# Tuning an antibody against an ArsR/SmtB family regulator

The surface this antibody Fv covers is mostly helical, with a short stretch of loop, and it mixes hydrophobic side chains with acidic and basic ones. It belongs to a metalloregulator ArsR/SmtB family transcription factor from Nicoliella spurrieriana, and the sequence may represent just one domain. Every structure here is predicted, and every verdict on binding is computed from those structures rather than measured.

Target: MLSNINRLKILYLLDGQALSVNQIAEAIQLEQSAVSHQLKILRDFQLVNVNQVGKNKEYQVDDPHIFDIINEAVEHSDHVMRGVEHGK

Starting antibody: VH: EVQLVESGAEVKKPGSSVKVSCMASGGTFSTQSFSWVRQAPGQGLEWMGGIFPRSGGTNYAQKFQGRVTITADASTSTVYMELSSLRSEDTAVYYCARIEIVDSGFKITDILDVWGQGTTVTVSS VL: QSALTQPASLSGSPGQSITISCSGSSSDYRRIDYVSWYQQHPGKAPKLIIYDDTKRPSGVSDRLSGSKSGTTASLTISGLQAEDEADYYCSSNKYPRLSVFGGGTKLTVL

Computed backbone of the complex, before any changes:
Amino acid sequence: MLSNINRLKILYLLDGQALSVNQIAEAIQLEQSAVSHQLKILRDFQLVNVNQVGKNKEYQVDDPHIFDIINEAVEHSDHVMRGVEHGK
Amino acid sequence: EVQLVESGAEVKKPGSSVKVSCMASGGTFSTQSFSWVRQAPGQGLEWMGGIFPRSGGTNYAQKFQGRVTITADASTSTVYMELSSLRSEDTAVYYCARIEIVDSGFKITDILDVWGQGTTVTVSS
Amino acid sequence: QSALTQPASLSGSPGQSITISCSGSSSDYRRIDYVSWYQQHPGKAPKLIIYDDTKRPSGVSDRLSGSKSGTTASLTISGLQAEDEADYYCSSNKYPRLSVFGGGTKLTVL
């Protein structure tokens, strides 16, 4: 589930905000259909909800504890990448 | 390469509205996003809101929600900020700035990499 | 949205190094992402000098460096010069959320 970089980016974007497919696609530079596919997977695993807001669907994260896990994974990844650049 | 040129200074009475324009040159306007940031005399920077023409969305700082409207006209490559119900506290320099969306591995963040020269709006009776 | 705390003013002598801090003032500061820094000379628009905590845009002097440790981001200016006298703002934001600016630090070079 969280090994897919695009799903991690989507979850990161949904931290504390609700976004449409078009907003997510704009942010991560993917086609709307690819974003919709990832959102369906995330919804099937009950990590995101969808609400109808006017003509648009907006997605958000149900459980804020997922962000603690994501933040730790992102912080660890940044540390390793910075170490690789310097440590060789 | 991208340049932002704002409209001229304005003097307004309390209770009126102001609409500031920001013309973008260079780059592809339809894919660029823009913010408005203001600065009262002797004060810090205050983000007002942004517009993302590709997705068509706007976001406003809660302080300005209901008073600010940001729009874009792709045919003229111009972004507008309209602030209504002006008060003396709205006296400030209003900057437009380009939002660059930065994809840094897992994180997607915004930076303001190009700024207009600023528009002074003075609200006095 | 998180508040970012900066010292209101700092001063240094030519040739010294000085560090400007930027920290969250709430329990959710650990969620602050990459930090950007902006420099503003009197009467001028702000200019981006650091993004993604440590990266310099093209044309920004290597005397300016950014770092982050724990919940505090730092901007360090080495070899302080008169031209470094300006206001400095840290910022943290996430698309398409509003930008959060620190209160700004007035740097005086004596």
């Amino acid at each position: 589930m969280l090994s897919n970089i695009n799903r991690l980016k989507i979850l990161y974007l949904l931290d504390g905000q609700a976004l449409s497919v078009n907003q997510i696609a704009e942010a991560i530079q993917l086609e709307q259909s690819a974003v919709s596919h990832q959102l369906k997977i995330l919804r099937d695993f009950q990590l995101v909800n969808v609400n109808q807001v006017g003509k648009n669907k907006e997605y958000q994260v149900d459980d804020p504890h997922i962000f603690d896990i994501i933040n730790e994974a992102v912080e660890h990844s940044d540390h390793v990448m910075r170490g690789v650049e310097h440590g060789k | 390469e991208v340049q932002l040129v704002e409209s001229g200074a304005e003097v307004k009475k309390p209770g009126s509205s102001v609409k500031v324009s920001c013309m973008a040159s260079g780059g592809t306007f339809s894919t660029q996003s823009f913010s408005w940031v203001r600065q009262a005399p002797g004060q810090g920077l205050e983000w007002m809101g942004g517009i993302f023409p590709r997705s068509g969305g706007t976001n406003y700082a809660q302080k300005f929600q209901g008073r600010v409207t940001i729009t874009a006209d792709a045919s003229t490559s111009t972004v507008y900020m309209e602030l209504s119900s002006l008060r003396s506290e709205d006296t400030a320099v209003y900057y437009c700035a380009r939002i660059e969306i930065v994809d840094s591995g897992f994180k997607i963040t915004d930076i303001l990499d190009v700024w207009g020269q600023g528009t002074t709006v003075t609200v006095s009776s | 949205q998180s508040a970012l705390t900066q010292p209101a003013s700092l001063s240094g002598s030519p040739g010294q190094s000085i560090t400007i801090s930027c920290s969250g003032s709430s329990s959710d500061y650990r969620r602050i992402d990459y930090v950007s820094w902006y420099q503003q000379h009197p009467g001028k628009a702000p200019k981006l000098i650091i993004y993604d905590d440590t990266k310099r845009p093209s044309g920004v002097s290597d005397r300016l460096s950014g770092s982050k440790s724990g919940t505090t981001a730092s901007l360090t200016i080495s070899g302080l010069q008169a031209e470094d006298e300006a206001d400095y703002y840290c910022s943290s934001n996430k698309y398409p959320r509003l930008s959060v600016f620190g209160g700004g630090t007035k740097l005086t070079v004596l």

Antibody residues are marked HC (heavy chain) or LC (light chain), and unmarked residues belong to the target. Numbering runs sequentially along each chain, not by an antibody scheme. Each trial mutates the template, meaning the best design so far, and is compared with it.

## CDR-H3 and the light-chain rim

Trial 1. What does HC Ile108→Val/LC Tyr34→Trp do?

Prediction: Binding is predicted to stay about the same, so the template is unchanged. In CDR-H3, HC Ile108 packs against Lys9, Tyr12, Leu13, Ala27 and Ile28, while the shorter valine keeps only Lys9 and Ile28. In CDR-L1, tryptophan loses the hydrogen bond and packing that LC Tyr34 makes with Asp78. The contacts do not explain why these losses cost so little.

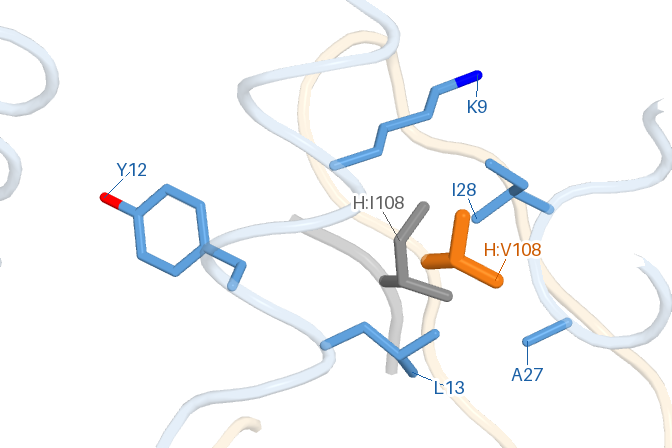
HC Ile108→Val beside Lys9, Tyr12, Leu13, Ala27 and Ile28, with the old side chain gray, the new one orange and target residues blue. Each close-up shows one of several predicted models, with close polar atoms joined by dashes; the description keeps to bonds found in a majority of the models.

Trial 2. How does HC Phe106→Asp fare?

Prediction: It comes out behind in the prediction and is dropped. The CDR-H3 phenylalanine rests on Ile5, Leu8, Val74 and Ser77, whereas the aspartate variant cannot be placed reliably. Burying a carboxylate against this largely hydrophobic patch is probably costly.

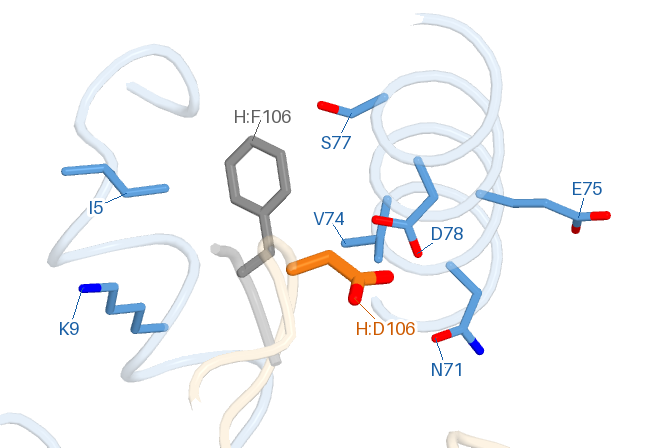
HC Phe106→Asp, overlaid on the template's pose, near Ile5, Val74, Ser77 and Asp78.

Trial 3. What follows from LC Asp33→Leu/LC Arg97→Gln?

Prediction: Predicted affinity is essentially unchanged, and the template stays. Leucine cannot make the hydrogen bond from LC Asp33 in CDR-L1 to Tyr12. In CDR-L3, glutamine only grazes Gln17, as the arginine does. Neither original side chain appears essential.

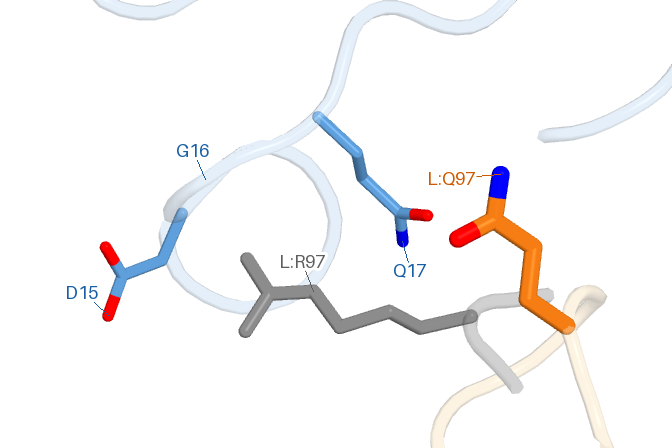
LC Arg97→Gln beside Asp15, Gly16 and Gln17.

Trial 4. What about LC Tyr34→His on its own?

Prediction: The variant finishes about level with the template and is not kept. Histidine gives up the tyrosine's hydrogen bond and packing with Asp78 and finds no lasting substitute. Together with the tryptophan result, this suggests the contact contributes little.

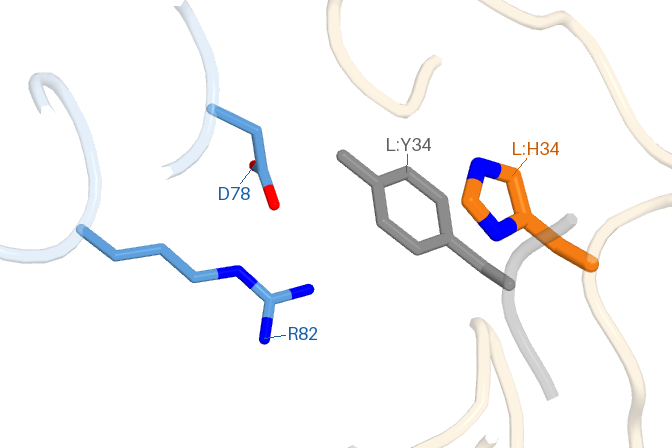
LC Tyr34→His near Asp78 and Arg82.

Trial 5. What is the effect of HC Lys107→Asp/LC Arg97→Leu?

Prediction: Predicted binding is weaker, and neither mutation is kept. HC Lys107 in CDR-H3 lies along Tyr12 and Val74, while LC Arg97 only brushes Gln17. The variant's binding position is uncertain. Aspartate is the likelier cause, since it shortens the side chain and puts negative charge near Glu75 and Asp78, but the pair is not separated.

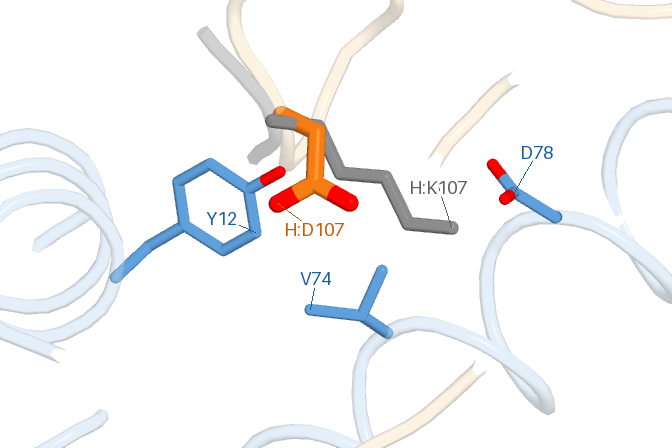
HC Lys107→Asp, overlaid on the template's pose, with Tyr12, Val74 and Asp78.

Trial 6. Where does HC Phe106→Val lead?

Prediction: Predicted affinity is higher, and this variant becomes the template. Valine keeps Leu8, Val74 and Ser77 and trades Ile5 for Met81. Elsewhere, HC Lys107 gains a salt bridge to Glu75, HC Ile101 packs against Glu26, and LC Tyr34 reaches Arg82. A compact hydrophobic side chain may let the loop settle better while still covering the patch.

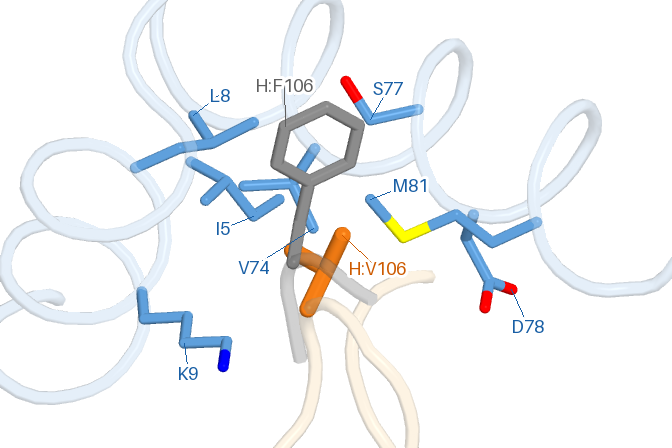
HC Phe106→Val among Ile5, Leu8, Val74, Ser77 and Met81.

Trial 7. How does the template respond to LC Arg31→Val/LC Tyr34→Glu?

Prediction: The pair comes out behind in the prediction and is discarded. In this template, LC Arg31 of CDR-L1 skims Asn71 and Glu75, and LC Tyr34 engages Asp78 and Arg82. Neither replacement holds a contact. The antibody shifts, moving HC Val106 off Val74, Ser77 and Met81 and onto Tyr12. Since tryptophan and histidine are tolerated at LC 34, added negative charge beside an acidic helix is a more plausible cause than the missing hydrogen bond.

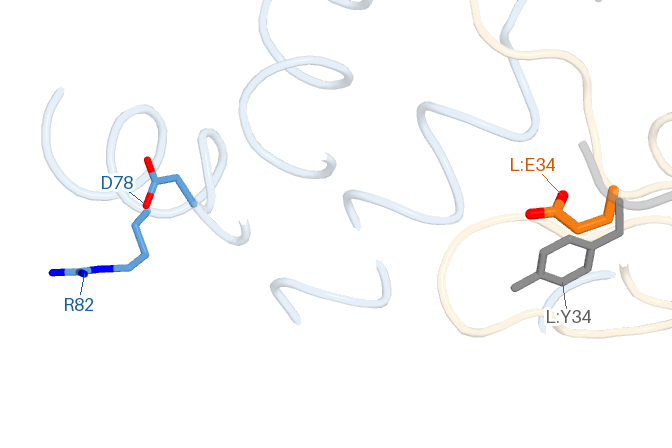
LC Tyr34→Glu near Asp78 and Arg82.

## CDR-H2, CDR-H3 and CDR-L3

Trial 8. What comes of HC Ser55→Ile/HC Val106→Ala?

Prediction: Predicted binding is much weaker, so the template stands. HC Ser55 in CDR-H2 fits against Asn22, Gln23 and Glu26, hydrogen bonding to Glu26 through both backbone and side chain. No dependable placement emerges for the variant. Isoleucine adds bulk and lacks the hydroxyl, while alanine may be too small for the Leu8 and Val74 patch. Either could contribute.

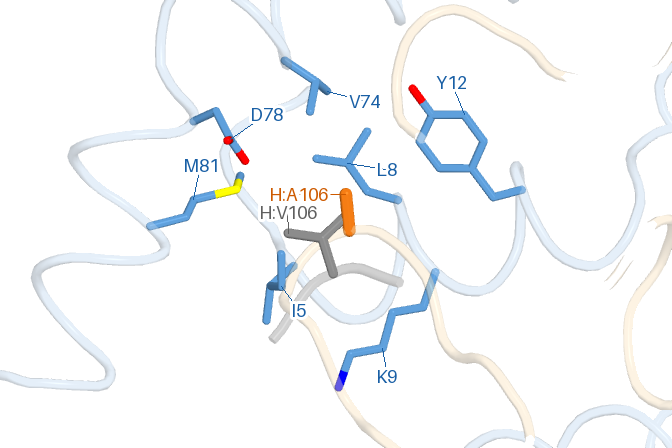
HC Val106→Ala with Ile5, Leu8, Val74 and Met81.

Trial 9. How does HC Arg54→Leu/LC Lys94→Arg compare?

Prediction: Predicted affinity is lower, and both mutations are left behind. In CDR-H2, leucine packs against Glu26 as HC Arg54 does, though without a complementary charge. In CDR-L3, arginine preserves the lysine's hydrogen bonds to the backbone of Tyr12 and Asp15, but loses its packing against Tyr12, Leu13 and Gln17. HC Phe52, HC Ser55 and HC Val106 also shed contacts. Keeping the hydrogen bonds is apparently not enough in this pair.

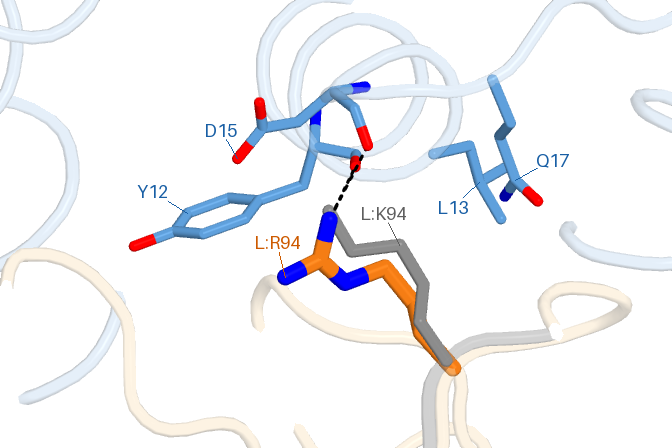
LC Lys94→Arg beside Tyr12, Leu13, Asp15 and Gln17.

Trial 10. What happens with HC Ile101→Ala?

Prediction: This mutation weakens predicted binding and is not adopted. The CDR-H3 isoleucine packs against Glu26, and with alanine the complex is modelled without confidence. The larger side chain may fill space at the interface or support the loop's shape.

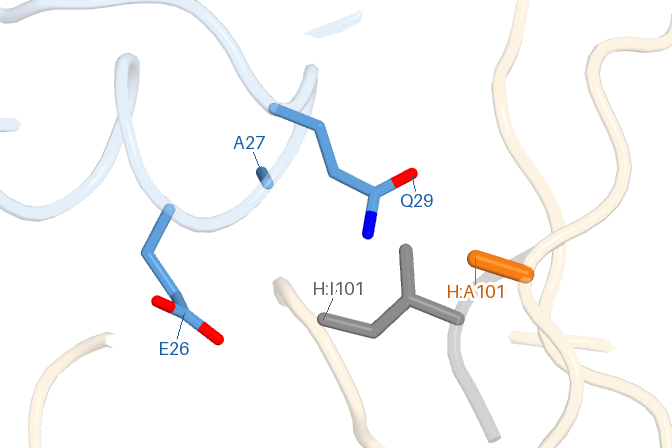
HC Ile101→Ala near Glu26, Ala27 and Gln29.

Trial 11. What does HC Gly105→Asp/LC Lys94→Phe bring?

Prediction: It falls far behind in the prediction, leaving the template in place. HC Gly105 in CDR-H3 lightly touches Ile5, Lys9 and Met81, and LC Lys94 bonds to the target's backbone. The variant has no reliable binding position. Phenylalanine cannot donate those hydrogen bonds, and aspartate may crowd or strain the loop, but their shares are unknown.

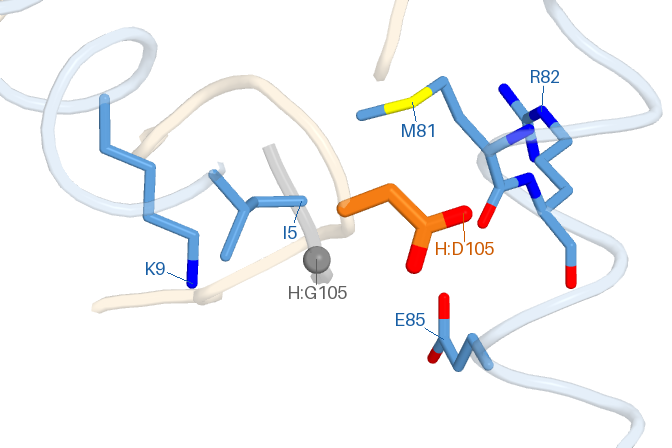
HC Gly105→Asp with Ile5, Lys9, Met81, Arg82 and Glu85.

Trial 12. What is the result of HC Phe52→Arg/LC Tyr95→Gly?

Prediction: Predicted affinity is far lower, and the pair is rejected. HC Phe52 in CDR-H2 leans on Glu26. LC Tyr95 in CDR-L3 packs against Leu13, Gln23, Glu26 and Ala27, and hydrogen bonds to Gln17, Glu26 and the backbone of Gln23. The variant cannot be positioned with confidence. Stripping away such a well-connected ring probably hurts, though the arginine may too.

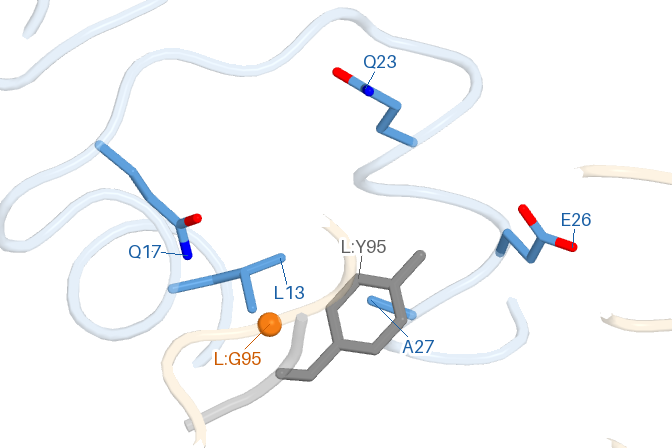
LC Tyr95→Gly among Leu13, Gln17, Gln23, Glu26 and Ala27.

Trial 13. And LC Arg31→Leu/LC Tyr95→Arg?

Prediction: Predicted binding is much weaker, so the template is retained. LC Arg31 has only glancing contact with Asn71 and Glu75, which makes the tyrosine the likelier source of the loss. The variant's placement is again unresolved. Arginine could in principle pair with Glu26, but it may be a poor substitute for a ring resting on Leu13 and Ala27.

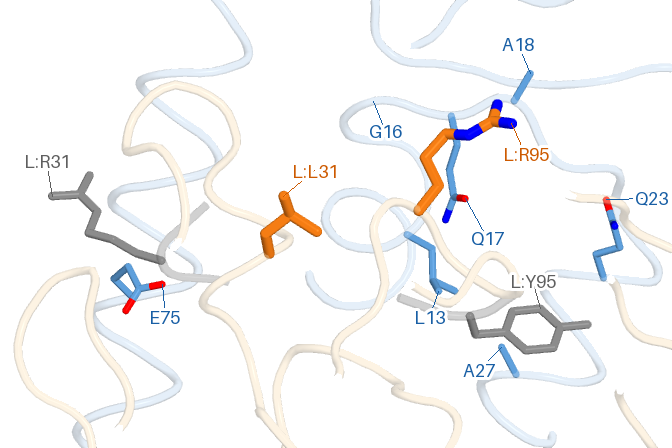
LC Tyr95→Arg and LC Arg31→Leu, overlaid on the template's pose, with Leu13, Gln17, Gln23, Ala27 and Glu75.

Trial 14. How does LC Asp52→Trp/LC Lys94→Leu perform?

Prediction: The variant comes out far behind in the prediction and is set aside. LC Asp52 in CDR-L2 just reaches Arg82, while LC Lys94 both packs against the target and bonds to its backbone. No trustworthy arrangement is found for the variant. Leucine offers hydrocarbon but no amino group for those bonds, and the bulky tryptophan may add its own penalty.

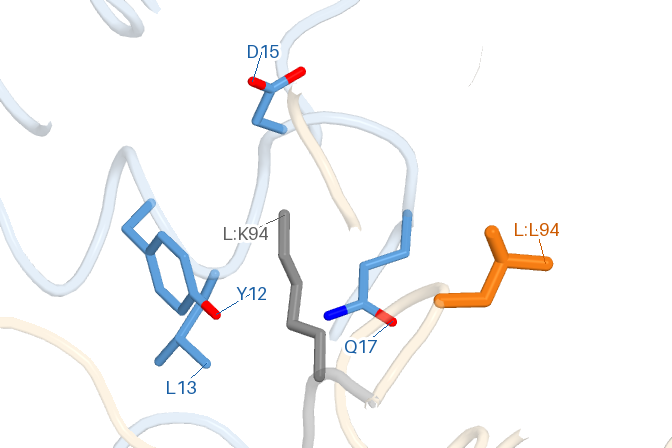
LC Lys94→Leu, overlaid on the template's pose, beside Tyr12, Leu13, Asp15 and Gln17.

## CDR-H2 and the flanking loops

Trial 15. What does HC Ser55→Gln change?

Prediction: It lowers predicted affinity and is not carried forward. The serine's close packing and hydrogen bonds give way to faint contact with Gln23 and Glu26. HC Phe52 also leaves Glu26, and HC Lys107 loses Val74 and its salt bridge to Glu75. As glutamine is polar too, this site seems to need small size as well as hydrogen bonding.

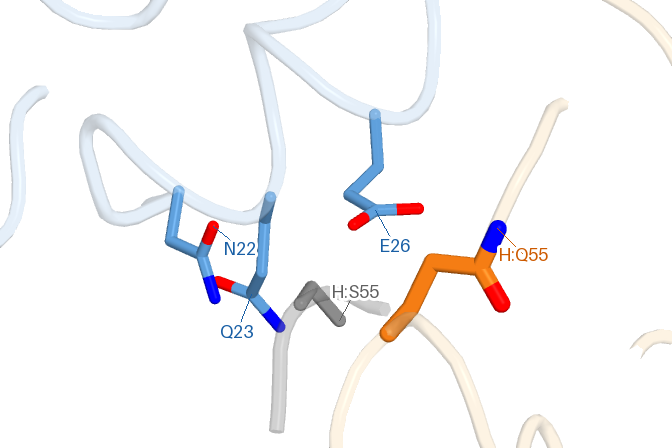
HC Ser55→Gln beside Asn22, Gln23 and Glu26.

Trial 16. How does HC Phe52→Lys/HC Lys107→Met turn out?

Prediction: Predicted binding is far weaker, and the template holds. The mutations remove the ring against Glu26 and the charge that pairs with Glu75, and the resulting complex is too uncertain to read. Methionine might still pack against Tyr12 and Val74, but it cannot form a salt bridge. Either change could be responsible.

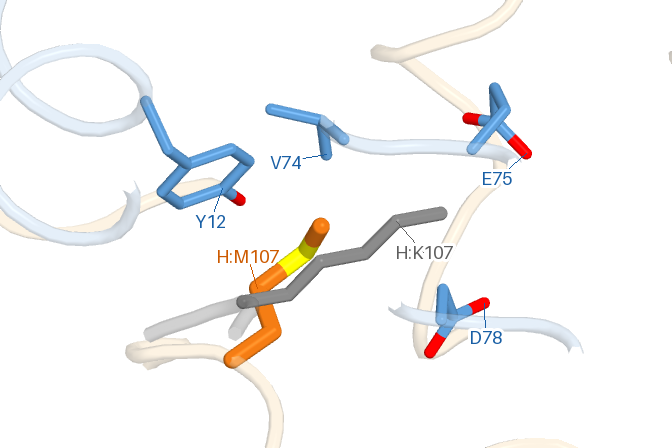
HC Lys107→Met, overlaid on the template's pose, with Tyr12, Val74, Glu75 and Asp78.

Trial 17. What is the outcome of HC Gly57→Ser/LC Ile32→Arg?

Prediction: The pair comes out ahead in the prediction and becomes the template. Neither original residue touches the target consistently. The CDR-H2 serine now brushes Gln23, and the CDR-L1 arginine forms a salt bridge with Glu72 and packs against Glu75. Meanwhile HC Val106 loses Met81 and HC Ile108 loses Tyr12. Positive charge facing the acidic helix is a plausible benefit, though neither mutation is tried alone.

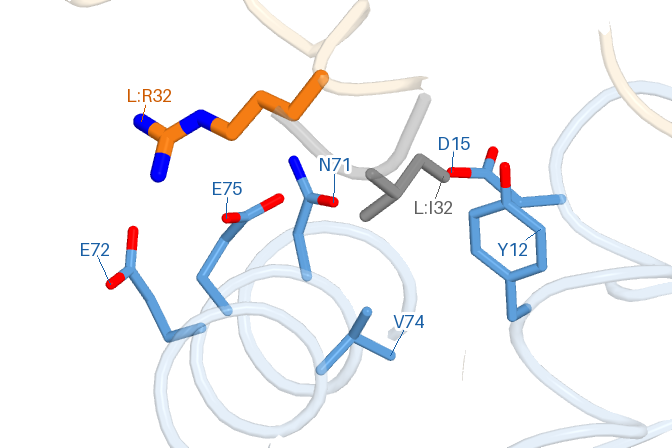
LC Ile32→Arg near Asn71, Glu72, Val74 and Glu75.

Trial 18. What does HC Phe52→Tyr/LC Asn93→Gly do?

Prediction: Predicted binding is stronger, and both mutations enter the template. Tyrosine packs against Glu26 as phenylalanine does, while glycine in CDR-L3 gives up a light touch on Tyr12. Nearby, LC Lys94 picks up packing with Gln17 and LC Tyr95 with Leu19, although LC Arg30 loses Phe67. Glycine may let CDR-L3 seat more closely, but the gain cannot be assigned to either mutation.

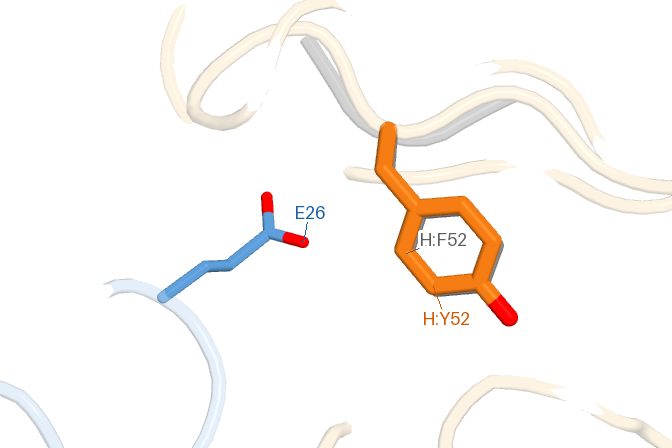
HC Phe52→Tyr beside Glu26.

## The whole interface

The best design overall combines HC Phe52→Tyr/HC Gly57→Ser/HC Phe106→Val with LC Ile32→Arg/LC Asn93→Gly. Its predicted affinity is far higher than the starting antibody's, and its interface is modelled with confidence.

Final antibody: VH: EVQLVESGAEVKKPGSSVKVSCMASGGTFSTQSFSWVRQAPGQGLEWMGGIYPRSGSTNYAQKFQGRVTITADASTSTVYMELSSLRSEDTAVYYCARIEIVDSGVKITDILDVWGQGTTVTVSS VL: QSALTQPASLSGSPGQSITISCSGSSSDYRRRDYVSWYQQHPGKAPKLIIYDDTKRPSGVSDRLSGSKSGTTASLTISGLQAEDEADYYCSSGKYPRLSVFGGGTKLTVL

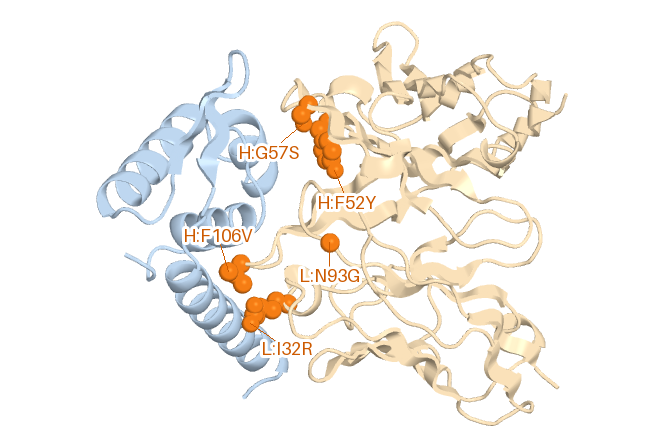
The final complex, with the target pale blue, the antibody pale orange and side chains that differ from the start shown as orange spheres.

On the patch formed by Leu8, Val74 and Ser77, the predictions favor a compact hydrophobic side chain at HC 106, with valine ahead of phenylalanine and aspartate behind it. Around Glu26 they favor a small hydrogen-bonding serine at HC 55 and the bulk of isoleucine at HC 101. HC Ile108 covers Leu13, Ala27 and Ile28, and valine appears tolerable there.

Paired mutations give less certain support for an aromatic ring at HC 52, tyrosine at LC 95, and lysine at LC 94, where it bonds to the backbone of Tyr12 and Asp15. They also point to positive charge facing the acidic helix. In the final model HC Lys107 forms salt bridges with Glu75 and Asp78, whereas LC Arg32 only packs against Asn71, so its bridge to Glu72 should not be relied on.

The predictions argue against placing acidic side chains near that helix, enlarging HC Ser55, shrinking HC Ile101, or replacing LC Lys94 and LC Tyr95. They leave more freedom at LC 33, LC 34 and LC 97, where some substitutions barely change predicted binding.